# Designing a Minibinder Against an XRE-Family HTH Regulator

Our target was a transcriptional regulator with an XRE-family helix-turn-helix domain, from a member of the Sphingobacteriaceae. Domains of this family typically bind DNA. The chemical problem lies in how mixed the site is: aromatic and aliphatic side chains sit among arginines, a lysine and a glutamate, and a loop runs between the helices. A binder must cover greasy surface and place its charges correctly, all within a few turns of helix. Which positions tolerate change, and which do not?

Every structure here is a computed model, and every effect on binding comes from a prediction model's scoring of the interface, not from an experiment.

Target sequence: MYANNPTIKFQICLPFVAMADKKDIFLVSFGKHLKEIREGKKVRSGKSISLRKLEQLSNVDFSQIHKIEIGQSAPSLTTLNSLATGLDITLAELVTFNVER

Starting minibinder, 88 residues: SSEELKELILELVEEFGFDEETKEIAKKIAKIIEEEGKVELLKKVYKDMFGDEINSPEELVKAIVQLGKDSKDALQEFYEAVEEALKQ

In the starting model, the binder's helix 1 lay along the target's N-terminal segment, with Leu5 and Leu8 on target Tyr2, Glu11 paired with target Lys9, and Phe16 against target Phe16. Helices 3 to 5 covered target Phe62, His66 and Ile70, and reached Arg38 and the loop around Ser50.

Each step below was tried on the best design so far, the parent. Where I give no new contacts for a mutation, the model's pose was too uncertain to read them.

## Step 1: Leu8Met + Lys62Leu

The first step paired Leu8Met on helix 1 with Lys62Leu on helix 4. The double mutant was predicted to bind worse, so the parent stayed. Binder Leu8 had packed against target Tyr2, while Lys62 only grazed target Pro15. Both new side chains are nonpolar, so lost greasiness is not an obvious explanation. The contacts don't settle the matter, nor which mutation did the harm.

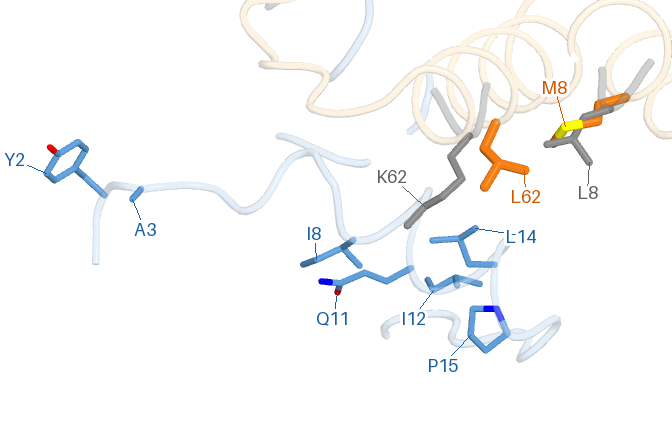
Leu8Met and Lys62Leu near target residues Tyr2, Ile8, Ile12 and Pro15, with the old side chains in gray, the new ones in orange and the target's residues in blue. These views use one predicted model apiece and draw its polar contacts as dashes; the text follows the consensus of the predictions, so the two can differ.

## Step 2: Ala74Val

Next came Ala74Val, on helix 5. Predicted affinity fell, and the parent was kept. Ala74 had rested against target His66. Valine is also nonpolar but bulkier, so the likeliest problem was a lack of room beside that histidine.

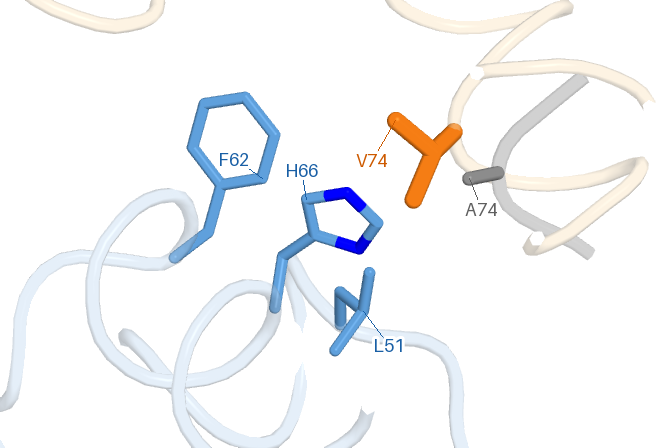
Ala74Val beside target residues Leu51, Phe62 and His66.

## Step 3: Glu77Lys

Glu77Lys reversed a charge on helix 5. It was predicted to be severely damaging and was not carried forward. Binder Glu77 had packed on target Ser50, Leu51 and Phe62, and its side chain had hydrogen-bonded to the backbone of target Leu51 and Arg52. Lysine puts a positive charge near an arginine, which probably explains much of the loss.

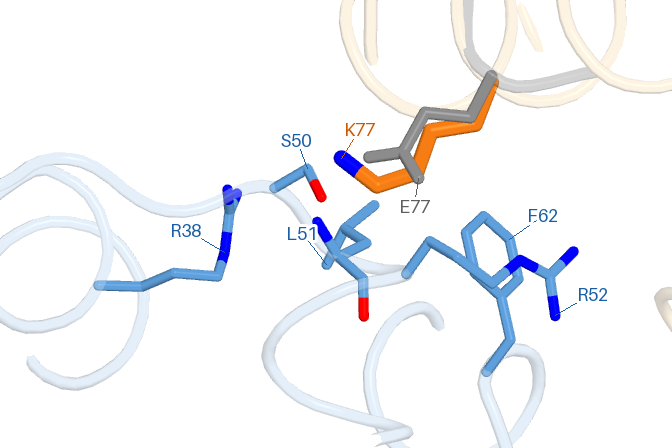
Glu77Lys, laid onto the parent's pose, with target residues Arg38, Ser50, Leu51, Arg52 and Phe62.

## Step 4: Phe16Tyr

This step changed one aromatic residue to another, near the end of helix 1: Phe16Tyr. The modelled interaction got weaker, and the parent stood. Binder Phe16 had packed against the target's own Phe16. Tyrosine keeps the ring but adds a polar hydroxyl, which may have fitted poorly in such a greasy contact.

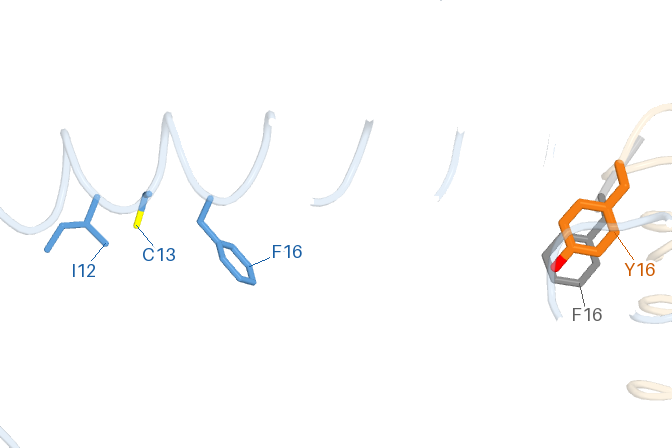
Phe16Tyr near target residues Ile12, Cys13 and Phe16.

## Step 5: Met49Asp

Met49Asp put a charge on helix 3. The mutation was predicted to weaken binding, and the design went back to its parent. Met49 had covered target Phe62. Aspartate is small and charged, a poor partner for an aromatic ring, and that mismatch is the probable cause.

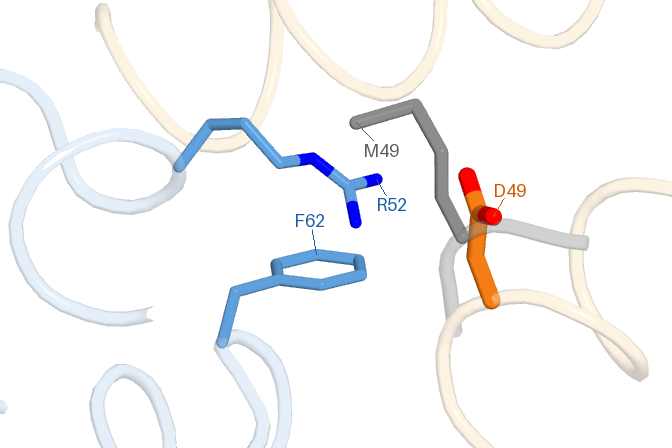
Met49Asp facing target residues Arg52 and Phe62.

## Step 6: Leu67Gln

On helix 4, Leu67Gln replaced a nonpolar side chain with a polar one of similar length. It was predicted to bind worse, leaving the parent in place. Leu67 had packed on target His66. Glutamine can still reach that far, so the loss probably reflects polarity more than size.

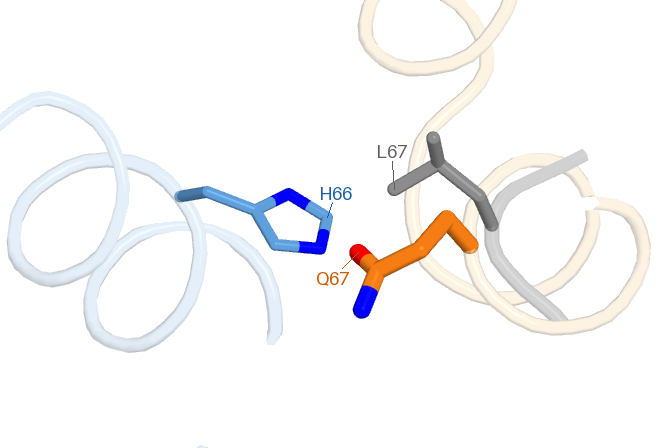
Leu67Gln, laid onto the parent's pose, with target residue His66.

## Step 7: Gln66Phe + Asp73Glu

Two mutations went in together: Gln66Phe on helix 4 and Asp73Glu on helix 5. Predicted affinity fell sharply, and neither was kept. Binder Gln66 had packed on target Phe16 and Met19. Asp73 had formed a salt bridge with target Arg38, though it also sat close to the like-charged Glu39. An extra aromatic ring might have seemed welcome beside Phe16, but the pair alone cannot say which change hurt.

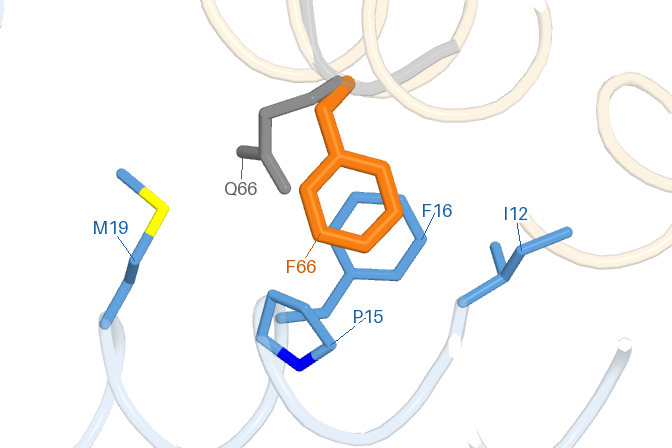
Gln66Phe, laid onto the parent's pose, with target residues Ile12, Pro15, Phe16 and Met19.

## Step 8: Asp73Glu

Here Asp73Glu was tested alone. It was predicted to be damaging, though less severely than the pair in step 7, and the parent remained. The charge is the same and the side chain only slightly longer, so the spot between target Arg38 and Glu39 seems sensitive to length. The comparison also suggests that Gln66Phe had added harm of its own.

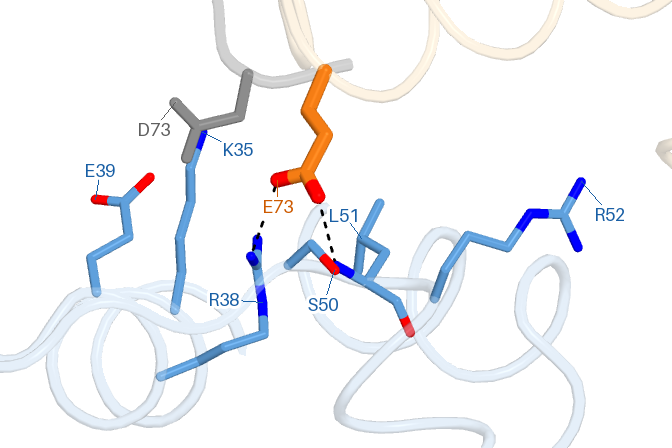
Asp73Glu among target residues Lys35, Arg38, Glu39 and Arg52.

## Step 9: Glu24Lys + Glu77Asp

Glu24Lys on helix 2 was joined by Glu77Asp on helix 5. The double mutant was predicted to bind far better and became the new parent. Asp77 kept its side chain's hydrogen bonds to the backbone of target Leu51 and Arg52, and packed on Arg52 and Phe62. Elsewhere, binder Glu84 gained a salt bridge with Arg52. Residue 24 had no steady target contact before or after, so the interface points towards Asp77, but the two mutations were never separated.

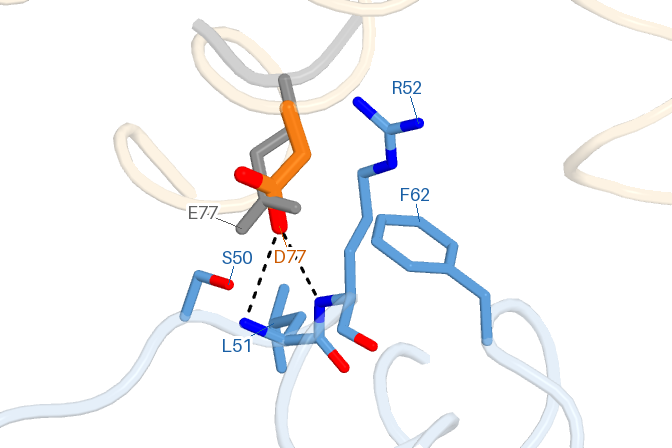
Glu77Asp with target residues Ser50, Leu51, Arg52 and Phe62.

## Step 10: Lys69Leu + Asp77Glu

Lys69Leu, on helix 4, was combined with Asp77Glu, which restored the original residue at 77. The modelled interaction became much weaker, and the parent from step 9 held. Lys69 had only brushed target Phe16, whereas Asp77 had held the Leu51 and Arg52 backbone. The result fits a preference for the shorter acid at 77, but Lys69Leu may share the blame.

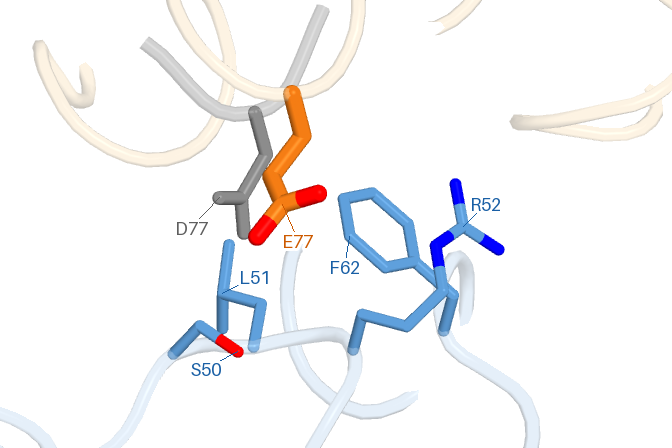
Asp77Glu with target residues Ser50, Leu51, Arg52 and Phe62.

## Step 11: Ala74Met

Position 74 came up again, this time as Ala74Met. This was predicted to weaken binding greatly, and the parent was retained. Alanine still packed on target His66. Methionine is larger than the valine of step 2 and fared badly too, which again suggests tight quarters.

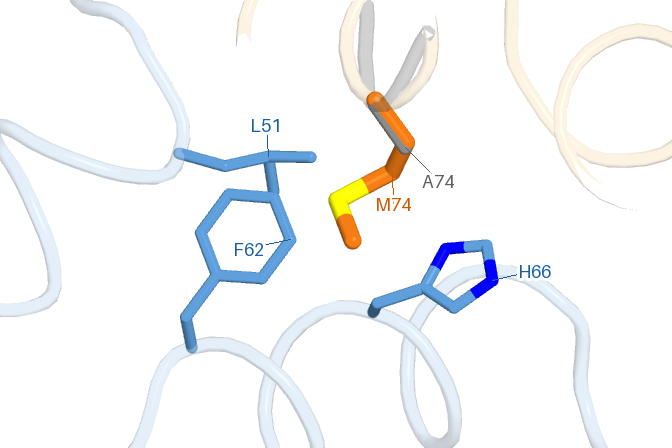
Ala74Met, laid onto the parent's pose, with target residues Leu51, Phe62 and His66.

## Step 12: Leu8Asn + Glu84Asp

Leu8Asn on helix 1 was tried with Glu84Asp on helix 5. Together they were predicted to bind worse, and the parent was unchanged. Asp84 kept the salt bridge with target Arg52, but Asn8 lost Leu8's packing on Tyr2. The whole pose shifted: binder Glu11 let go of Lys9, and binder Phe16 of the target's Phe16, while Asp73 gained packing on Arg38. Polar asparagine probably suits Tyr2 less well than leucine, although the shift blurs the credit.

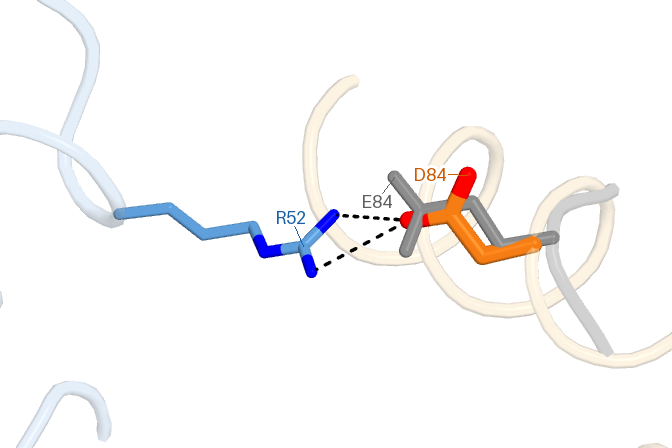
Glu84Asp with target residue Arg52.

## Step 13: Glu11Phe + Phe50Ser

This step joined Glu11Phe on helix 1 to Phe50Ser on helix 3. The pair was predicted to be highly damaging and was dropped. Glu11 had paired with target Lys9, and Phe50 had packed on target Phe62, Ser63 and His66. One mutation removed a charge and the other a large nonpolar surface; either could plausibly have hurt.

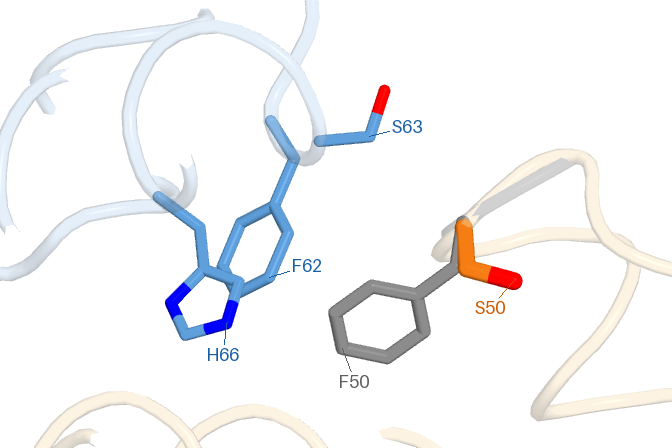
Phe50Ser, laid onto the parent's pose, with target residues Phe62, Ser63 and His66.

## Step 14: Glu84Gln

Glu84Gln, on helix 5, was a single mutation. Predicted affinity dropped by a large margin, and the parent survived. Glutamine is nearly the same size as glutamate but carries no charge, so the likely loss was the salt bridge with target Arg52.

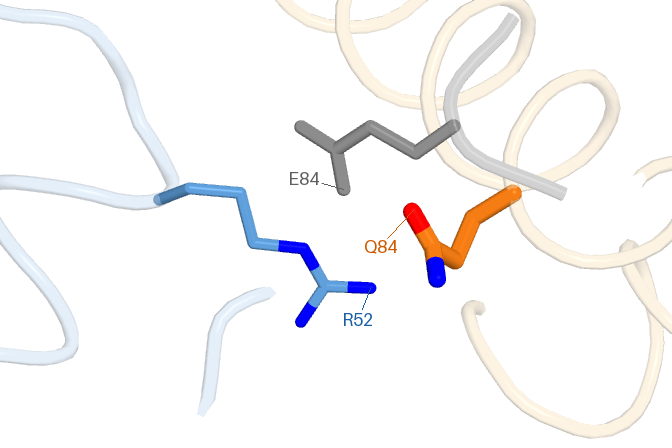
Glu84Gln with target residue Arg52.

## Step 15: Phe50His + Glu84Gln

The same Glu84Gln returned, now with Phe50His on helix 3. The double mutant was predicted to bind far worse, and the parent stayed put. Since Glu84Gln alone had already been very costly, this step says little about histidine at 50, where phenylalanine had packed on target Phe62, Ser63 and His66.

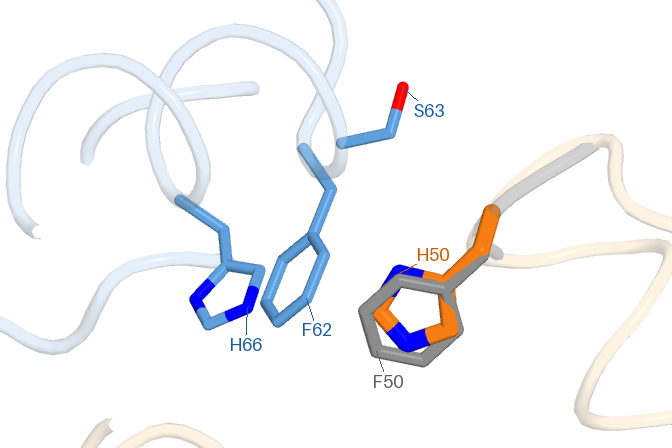
Phe50His, laid onto the parent's pose, with target residues Phe62, Ser63 and His66.

## Step 16: Leu5Tyr + Ser71Asp

Leu5Tyr on helix 1 was paired with Ser71Asp in the loop before helix 5. Binding was predicted to weaken drastically, so the parent was not replaced. Leu5 had packed on target Tyr2, while Ser71 made only slight contact with Leu51 and His66. The contacts don't show which change mattered more.

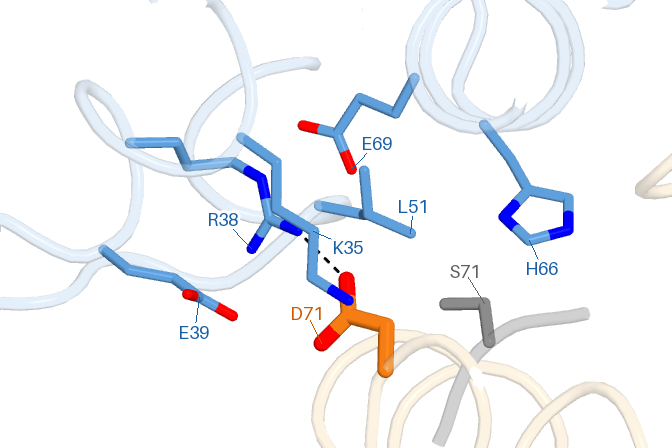
Ser71Asp near target residues Lys35, Arg38, Leu51 and His66.

## Step 17: Phe50Leu

The last step was Phe50Leu, on helix 3. It was predicted to be advantageous, by a clear though not large margin, and became the new parent. Leu50 still packed on target Phe62 and Ser63 but gave up His66. Contacts also disappeared elsewhere: binder Glu11 with Lys9, Lys62 with Pro15, and Val65 with Phe16. Fewer contacts with a better prediction is a puzzle the contacts don't explain; perhaps the smaller nonpolar side chain simply fitted better.

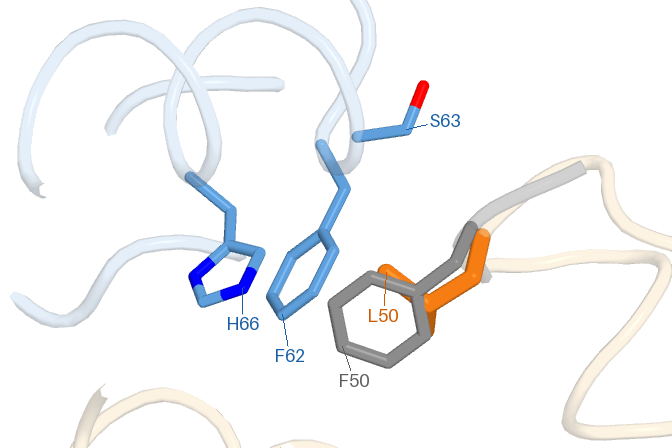
Phe50Leu with target residues Phe62, Ser63 and His66.

## The best design

The step 17 design was the overall best, predicted to bind far better than the start. It carries Glu24Lys, Phe50Leu and Glu77Asp.

Final design: SSEELKELILELVEEFGFDEETKKIAKKIAKIIEEEGKVELLKKVYKDMLGDEINSPEELVKAIVQLGKDSKDALQDFYEAVEEALKQ

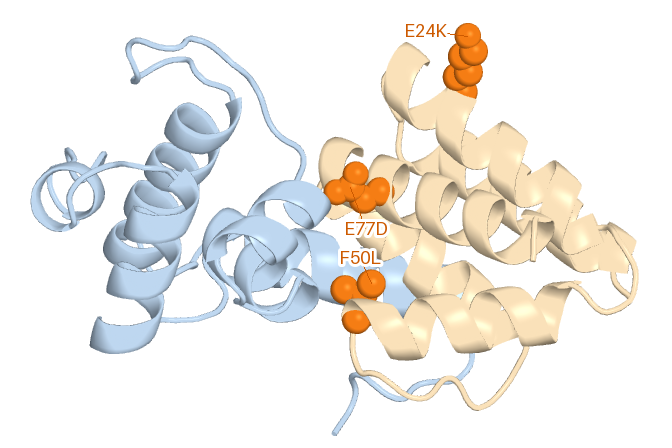
The whole final complex, with the target in pale blue, the binder in pale orange, and the side chains that differ from the start as orange spheres.

## What this target wants from a binder

The predictions favor an interface centered on helices 3 to 5. Around target Phe62 and His66, they favor nonpolar side chains: Met49, Leu50 and Leu67. Charge at 49 and polarity at 67 were each predicted to hurt. Position 74, also against His66, favors small alanine over valine or methionine.

The arginines call for acids of the right length. Asp73 pairs with target Arg38, and lengthening it was predicted to cost affinity. Glu84 pairs with Arg52, and there the charge appears essential; aspartate kept the contact but was tested only alongside Leu8Asn. At 77, aspartate looks best for holding the Leu51 and Arg52 backbone, though both comparisons with glutamate included a second mutation. Lysine there is best avoided.

Towards target Phe16, Gln66 is worth keeping, since phenylalanine probably hurt. On helix 1, Phe16 was favored over tyrosine, and Leu8 is a cautious choice because its replacements came only in pairs. The Glu11 salt bridge with Lys9 seems dispensable, as the best design lacks it. All of this remains prediction until someone measures binding.